User: The target is a LysR family transcriptional regulator from Escherichia coli: MMKIEPSILPSLAWFALIVRAGSFSIAASEMGITRAALSQNLKSLEERLNTKLIYRTTRNMSLTEEGQRLYEVLVSALGQIDDAL

The starting antibody Fv, with each chain (H: and L:) numbered sequentially, is: VH: DVQLQESGPSLVKPSQTLSLTCSVTGDSVGERYWSWIRKFPGNRLEYMGYVSNTGDSYYNPSLKSRISITRDTSKNQYYLDLNSVTTEDTATYYCANNAMVYWGQGTLVTVSA VL: DIVLTQSPATLSVTPGNSVSLSCRASQSVEDDVHWYQQKSHESPRLLIKFATTLLSGIPSRFSGSGSGTDFTLSINSVETEDFGMYFCQQSYGETVTFGGGTKLEIK

Modelled complex:
């Protein structure tokens, strides 16, 4: 039985897309939303998890330790789902 | 092609709730993010907020205590409710997709006694 | 909030001449500036996204440049259908904001 509410899963997928794109602007463009909306989605996810996933400055984006661990798990999990299809 | 159309009253009295509907064709309201924007007399534009593809909403902090943006995916519509309006809320209200590529034609709402 | 300051407030031009419209952000917004045209009694129309990318269907006489805090919309050889309001918009910050607009009018 999952400990994580299913409603968080879309936000986890969006987090993975942000990391893969390496830029909020690139990820937002691919998703057809504003960078502001994507940033708010990430902020909401971090609040739900009670942890910071991405440090963002005006010029840089880097993962926290927690963000890196989560991303690695998400990449593996999404890969297993893709293989099953 | 995506098309958006605002509907609702053109006149609202102070202290009442301004309620507008955006009807969407050519796309599913439940699959995208959708925005409300308003333009005041004097050509000042203000971004009001959005409703997400999961039904969560984000609001401009200047409006946060008064605004609600919701959706009804079965009707393919989303809505603006602005509480406790004053004459300063007189504006043309636009619905748009979140990236603001597709806009409705706008509806003028006047707030006066 | 990130303030976008557009200048000039009004620009009078004879058709056939070229113009440049300025948008300055109160802090860096990288390339997250977008340009809209709004003619009388019409909705805003997106011309340029992310400072330089021209939307499909927009005439090539429109172009955008800049990054960081200073952005420019250029119209090469203004046509009579180009007159109206022009707004810049940023979505880099937590709240989307618009500039105050530049009115392009016939001289």
């Amino acid at each position: 039985m999952m400990k994580i509410e299913p409603s968080i899963l879309p936000s986890l997928a969006w987090f993975a897309l942000i990391v893969r794109a390496g830029s909020f602007s690139i990820a937002a463009s691919e998703m057809g939303i504003t960078r502001a909306a994507l940033s708010q989605n990430l902020k909401s996810l971090e609040e739900r998890l009670n942890t910071k996933l991405i440090y963002r400055t005006t010029r840089n984006m880097s993962l926290t330790e927690e963000g890196q661990r989560l991303y690695e798990v998400l990449v593996s999990a999404l890969g297993q789902i893709d293989d099953a299809l | 092609d995506v098309q958006l159309q605002e509907s609702g009253p053109s006149l609202v009295k102070p202290s009442q709730t301004l309620s507008l509907t955006c009807s969407v064709t050519g796309d599913s309201v439940g699959e995208r993010y959708w925005s409300w924007i308003r333009k005041f007399p004097g050509n000042r534009l203000e971004y009001m907020g959005y409703v997400s593809n999961t039904g969560d909403s984000y609001y401009n902090p200047s409006l946060k205590s008064r605004i609600s943006i919701t959706r009804d995916t079965s009707k393919n519509q989303y809505y603006l409710d602005l509480n406790s309006v004053t004459t300063e809320d007189t504006a043309t209200y636009y619905c748009a997709n979140n990236a603001m590529v597709y806009w409705g034609q706008g509806t003028l709402v006047t707030v006066s006694a | 909030d990130i303030v976008l300051t557009q200048s000039p407030a009004t620009l009078s031009v004879t058709p056939g001449n070229s113009v440049s419209l300025s948008c300055r952000a109160s802090q860096s917004v990288e390339d997250d500036v977008h340009w809209y045209q709004q003619k009388s009694h019409e909705s805003p129309r997106l011309l340029i996204k992310f400072a330089t990318t021209l939307l499909s269907g927009i005439p090539s006489r429109f172009s955008g440049s800049g990054s960081g805090t200073d952005f420019t919309l250029s119209i090469n050889s203004v046509e009579t259908e180009d007159f109206g309001m022009y707004f810049c918009q940023q979505s880099y910050g937590e709240t989307v904001t618009f500039g105050g607009g530049t009115k392009l009018e016939i001289k």

Advisor: Every structure and binding outcome discussed here is a computational prediction, not a measurement.

User: Should I expect L:F50S to boost binding?

Advisor: No, expect little change. In CDR-L2, L:F50 rests against target helix residues S25 and S29, whereas serine makes no stable contact. The ring therefore seems to contribute little. The starting design remains the parent sequence.

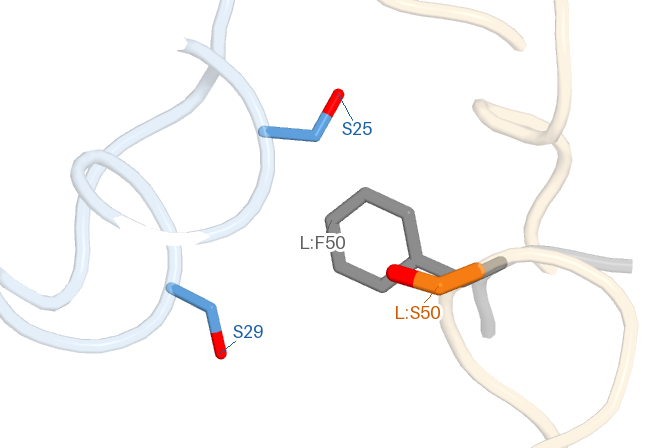
L:F50S beside target S25 and S29, with the old side chain gray, the new one orange and target residues blue. Throughout, dashed lines are the polar contacts of just the one model drawn; the discussion ignores those that don't recur across predictions.

User: Determine whether binding rises after H:N98F+L:E94D.

Advisor: No, predicted binding falls sharply. In the parent sequence, H:N98 in CDR-H3 lies against target I33 and hydrogen-bonds to T34, while L:E94 in CDR-L3 forms a salt bridge with target K43. The variant has no reliable placement. Phenylalanine cannot supply the amide's hydrogen bonds, but this pair alone cannot assign blame.

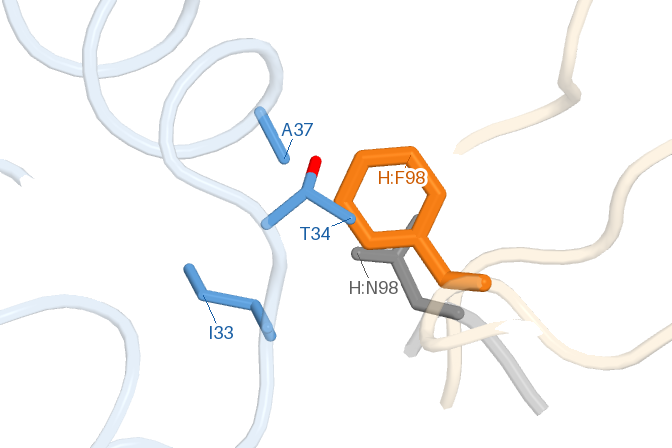
H:N98F with target I33, T34 and A37.

User: Classify the effect of H:Y33R+L:F50A on binding as increased, decreased or unchanged.

Advisor: Greatly decreased, in the prediction. H:Y33 in CDR-H1 normally covers target W14, I33 and A37, and the variant no longer docks convincingly. Since losing the L:F50 ring is tolerated with serine, a charged arginine on that hydrophobic patch is the likelier problem.

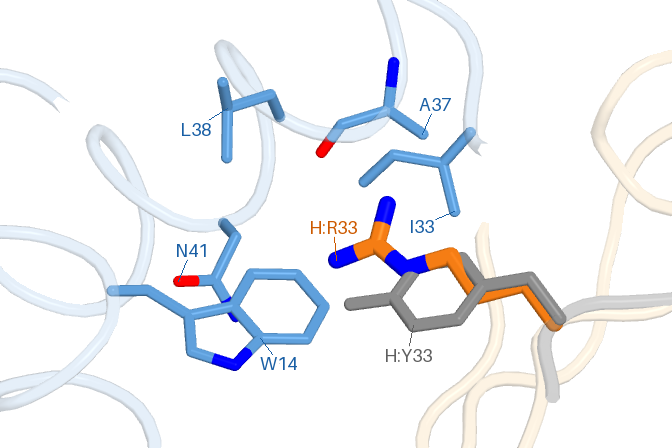
H:Y33R overlaid on the parent's pose, near target W14, I33 and A37.

User: Characterise the binding outcome of L:Y92F+L:V96I.

Advisor: Impaired binding is predicted. In CDR-L3, L:F92 still touches target R35 but loses a backbone hydrogen bond to it. L:V96 only grazes target A36, while L:I96 presses on T34. New contacts with target R59 and S29 apparently do not compensate, and the mutations' effects cannot be separated.

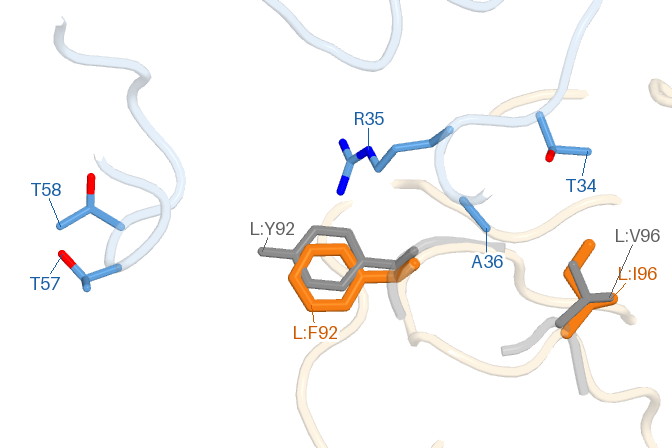
L:Y92F+L:V96I with target T34, R35 and A36.

User: Which binds more tightly, the H:Y58N+L:S91W variant or the parent sequence?

Advisor: The parent sequence, by a wide predicted margin. There, H:Y58 in CDR-H2 contacts target Q40, and L:S91 sits against target T34 with a backbone hydrogen bond to A36. The variant finds no dependable pose. Tryptophan may be too bulky for that close approach, though losing the tyrosine could also matter.

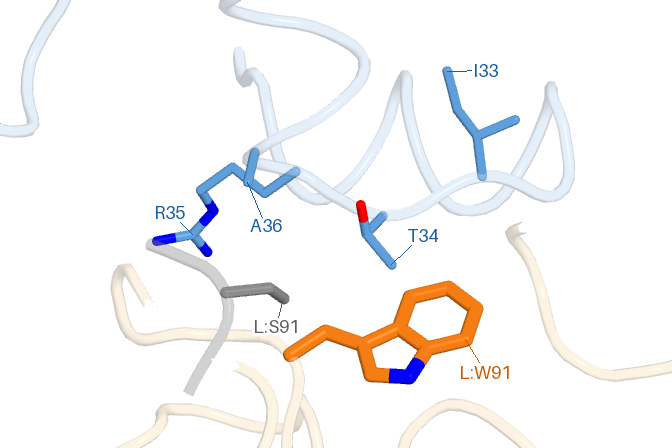
L:S91W with target T34, R35 and A36.

User: Does L:E94D alone improve or worsen binding?

Advisor: Neither; it is predicted to be neutral and is not kept. The shorter aspartate preserves the salt bridge to target K43 and adds a backbone hydrogen bond to Q40. This points to H:N98F as the damaging mutation in the earlier pair.

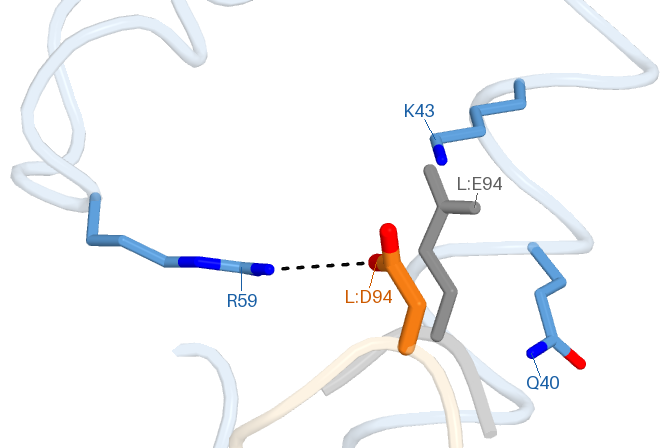
L:E94D with target Q40, K43 and R59.

User: Should I expect H:Y33M+L:G93K to boost binding?

Advisor: Yes, a boost is predicted, and this becomes the parent sequence. H:M33 keeps contact with target W14 and I33 but gives up A37. L:K93, like the glycine, only brushes the target. Elsewhere, H:Y50 and L:K49 gain hydrogen bonds to target N41 and S29, respectively. Flexible methionine may let the surfaces settle together, but neither mutation is isolated.

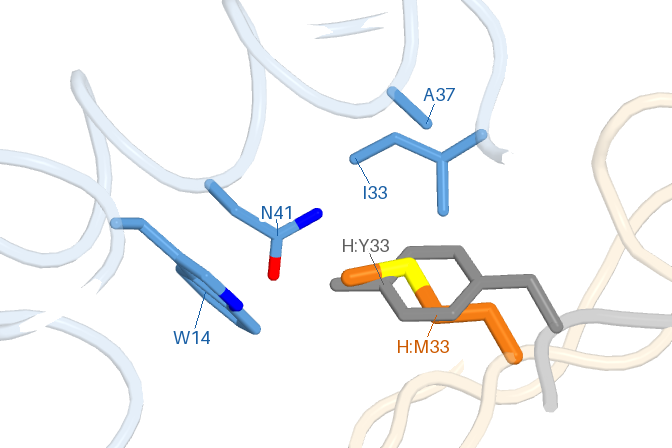
H:Y33M with target W14, I33, A37 and N41.

User: Determine whether binding rises after H:N98D+L:Y92L.

Advisor: No, it is expected to fall steeply. The original residues hold target I33, T34 and R35, and the variant cannot be placed with confidence. Aspartate matches asparagine's size but adds charge and lacks its side-chain hydrogen-bond donor, which may suit the T34 backbone poorly. Leucine's share is unclear from this pair.

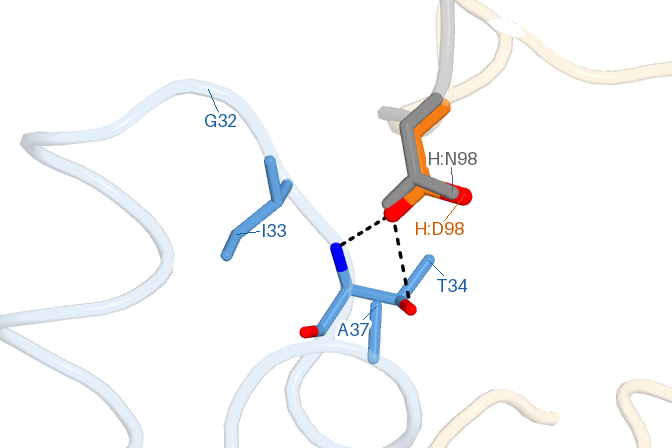
H:N98D with target G32, I33 and T34.

User: Is binding increased, decreased or unchanged by L:E30R+L:F50S?

Advisor: Strongly decreased, by prediction, with no trustworthy pose. L:E30 in CDR-L1 only skims target T58 and R59, so its contacts explain little. Because L:F50S is neutral in the starting design, the arginine is suspect, perhaps repelled by target R35 and R59.

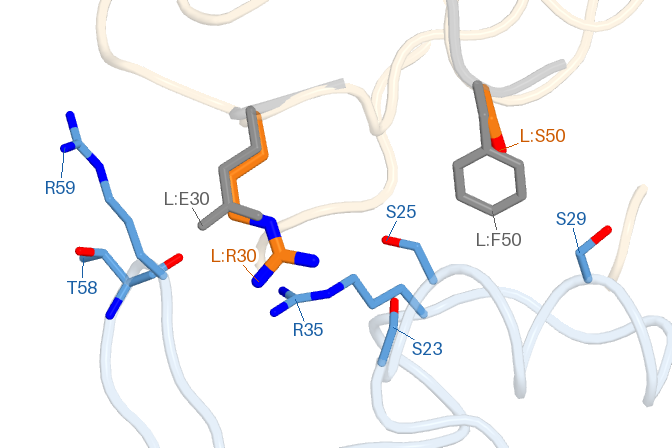
L:E30R+L:F50S overlaid on the parent's pose, near target S25, S29, R35 and R59.

User: Characterise the outcome of H:Y50F+H:A99V.

Advisor: Severely impaired binding is predicted. Without the hydroxyl, H:F50 in CDR-H2 touches target A37 and Q40 but loses hydrogen bonds to Q40 and N41. H:A99 fits against target G32 and I33, whereas the larger valine meets only I33. Light-chain contacts with target S25 and S29 also vanish. Either mutation could be responsible.

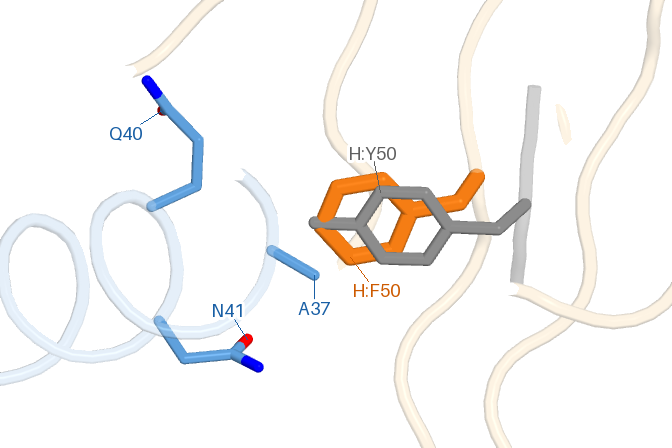
H:Y50F with target A37, Q40 and N41.

User: Compare L:S91A+L:Y92L with the parent sequence: which binds more tightly?

Advisor: The variant is predicted to, and it becomes the parent sequence. L:A91 preserves serine's contacts with target T34 and A36, so the hydroxyl looks dispensable. L:L92 stays against target R35, and its backbone hydrogen bond moves from R35 to A36. L:E30 gains a salt bridge to target R35 and H:A99 a backbone bond to G32, although hydrogen bonds to target Q40 disappear. The credit belongs to the pair, and leucine's acceptance here casts further suspicion on H:N98D.

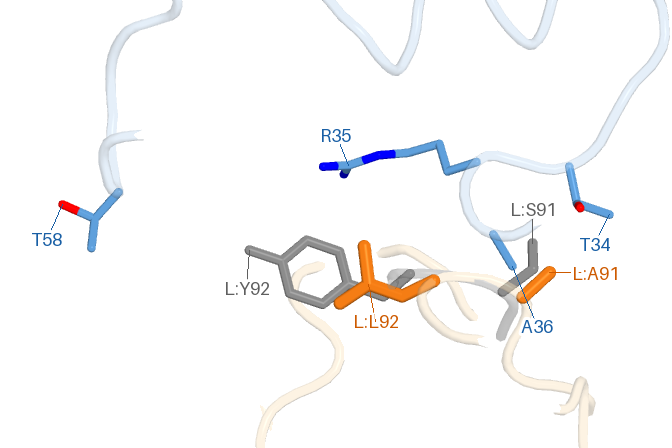
L:S91A+L:Y92L with target T34, R35 and A36.

User: Can you tell me whether H:N53Y improves or worsens binding?

Advisor: It improves predicted binding and is carried forward. In CDR-H2, asparagine reaches only target W14, while tyrosine spans P10, S11 and W14. The broad ring probably helps by covering more of this helix's nonpolar surface. H:S52 and H:M33 also engage target N41, though L:L92 loses its bond to A36.

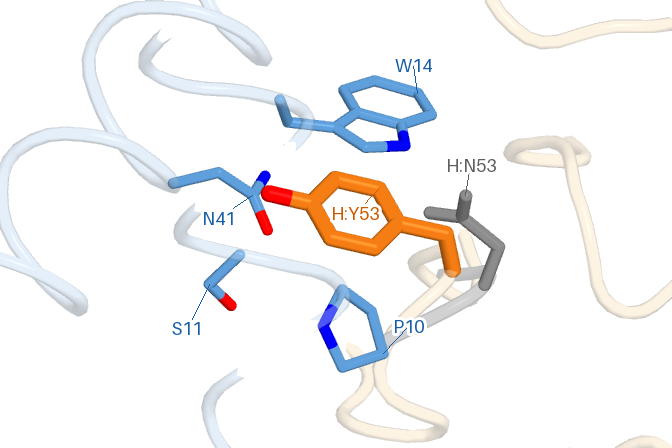
H:N53Y with target P10, S11 and W14.

User: Should I expect a boost from H:Y50W?

Advisor: No, expect a large decline. Tryptophan still contacts target A37 but hydrogen-bonds to Q40 instead of N41. H:S52 also loses its bond to target N41, H:M33 leaves W14, and H:Y53 leaves S11. The larger ring seems to disturb its neighbours' fit.

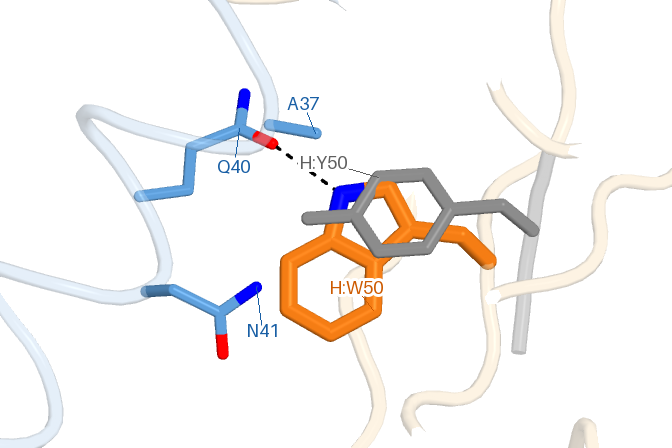
H:Y50W with target A37, Q40 and N41.

User: Determine whether binding rises after L:D32I.

Advisor: No, computed binding drops greatly. L:D32 in CDR-L1 forms a salt bridge with target R35, which nonpolar isoleucine cannot replace, and no convincing complex emerges. That suggests this acid matters.

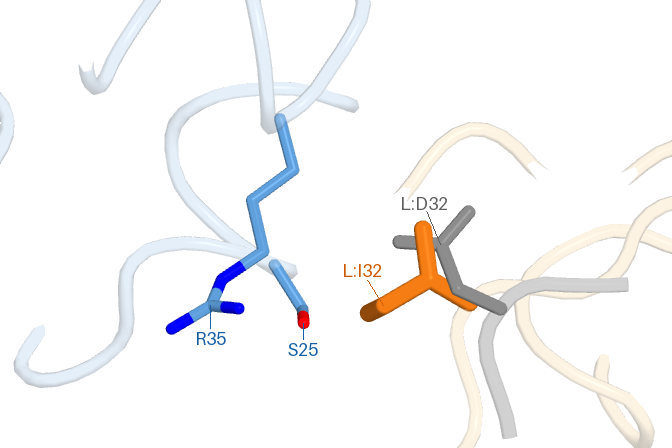
L:D32I with target S25 and R35.

User: Classify binding after H:Y50R as increased, decreased or unchanged.

Advisor: Sharply decreased, in the prediction, with the pose left uncertain. Tyrosine offers a ring to target A37 and a hydrogen bond to N41. Long, charged arginine presumably cannot reproduce that geometry, which also fits the poor results of the phenylalanine and tryptophan variants.

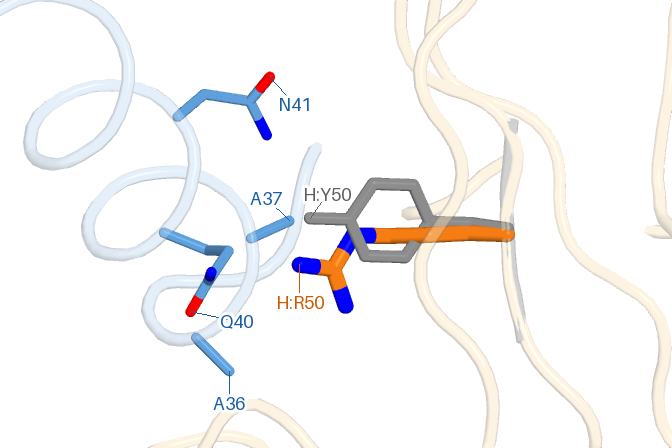
H:Y50R overlaid on the parent's pose, near target A37, Q40 and N41.

User: Characterise the binding outcome of H:S52H+L:K93M.

Advisor: Much weaker binding is predicted. Histidine retains serine's hydrogen bond to target N41 and adds packing there, while L:M93, like lysine, hardly reaches target A36. H:M33 loses target W14, but the contacts do not explain so large a decline.

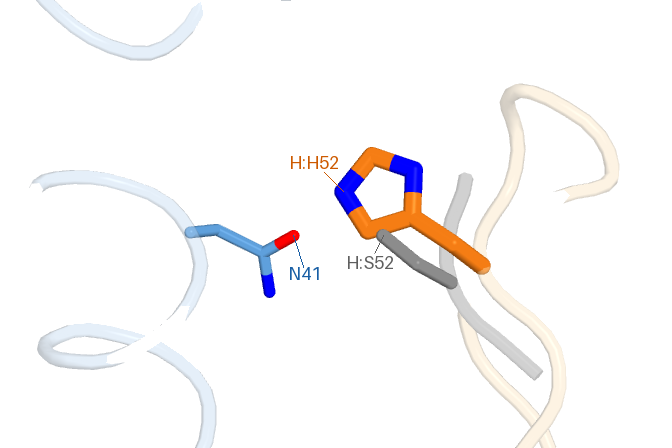
H:S52H with target N41.

User: Which binds more tightly, L:K49R+L:F50R or the parent sequence?

Advisor: Neither; they are predicted to be about equivalent, so the parent sequence stays. Framework residue L:R49 loses lysine's hydrogen bond to target S29, and L:R50 keeps target S25 but not R35. The L:D32 salt bridge also goes, perhaps offset by new contacts with target N41 and A36. Losing that bridge may therefore not fully explain L:D32I.

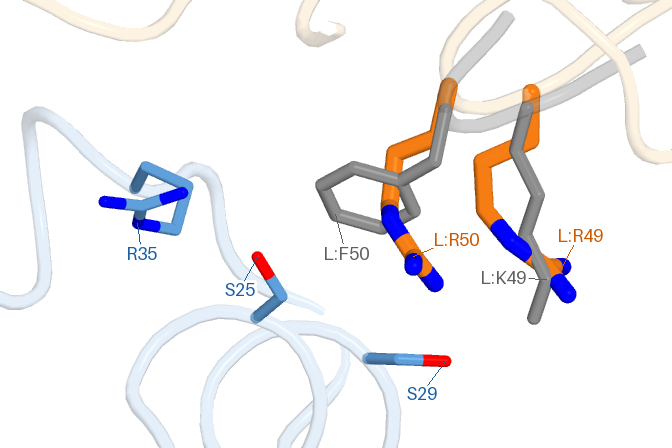
L:K49R+L:F50R with target S25, S29 and R35.

User: Which design is best overall, and what does this target want from a binder?

Advisor: The best carries H:Y33M+H:N53Y+L:S91A+L:Y92L+L:G93K and is predicted to bind far better than the start: VH: DVQLQESGPSLVKPSQTLSLTCSVTGDSVGERMWSWIRKFPGNRLEYMGYVSYTGDSYYNPSLKSRISITRDTSKNQYYLDLNSVTTEDTATYYCANNAMVYWGQGTLVTVSA VL: DIVLTQSPATLSVTPGNSVSLSCRASQSVEDDVHWYQQKSHESPRLLIKFATTLLSGIPSRFSGSGSGTDFTLSINSVETEDFGMYFCQQALKETVTFGGGTKLEIK

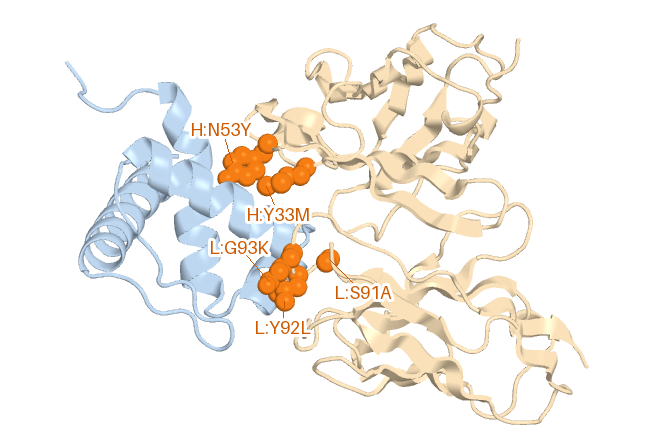
The final complex, with the target pale blue, the binder pale orange and mutated side chains as orange spheres.

The predictions favor hydrophobic cover around target W14, supplied by H:M33 and the aromatic H:Y53. They favor tyrosine at H:50, with the small H:S52 beside it, to hydrogen-bond with target N41. Along target G32 to A36, they prefer close backbone pairing through the neutral amide of H:N98 and the small H:A99 and L:A91. Target R35 is best met by acidic L:E30 and L:D32, with L:L92 packed alongside.

L:49 and L:50 appear more tolerant, and L:94 accepts either acid. The predictions argue against replacing H:Y50 or H:N98, or making L:D32 hydrophobic. Less certainly, because the evidence comes from paired mutations, they discourage arginine at H:33 or L:30 and extra bulk at H:52, H:99 or L:91.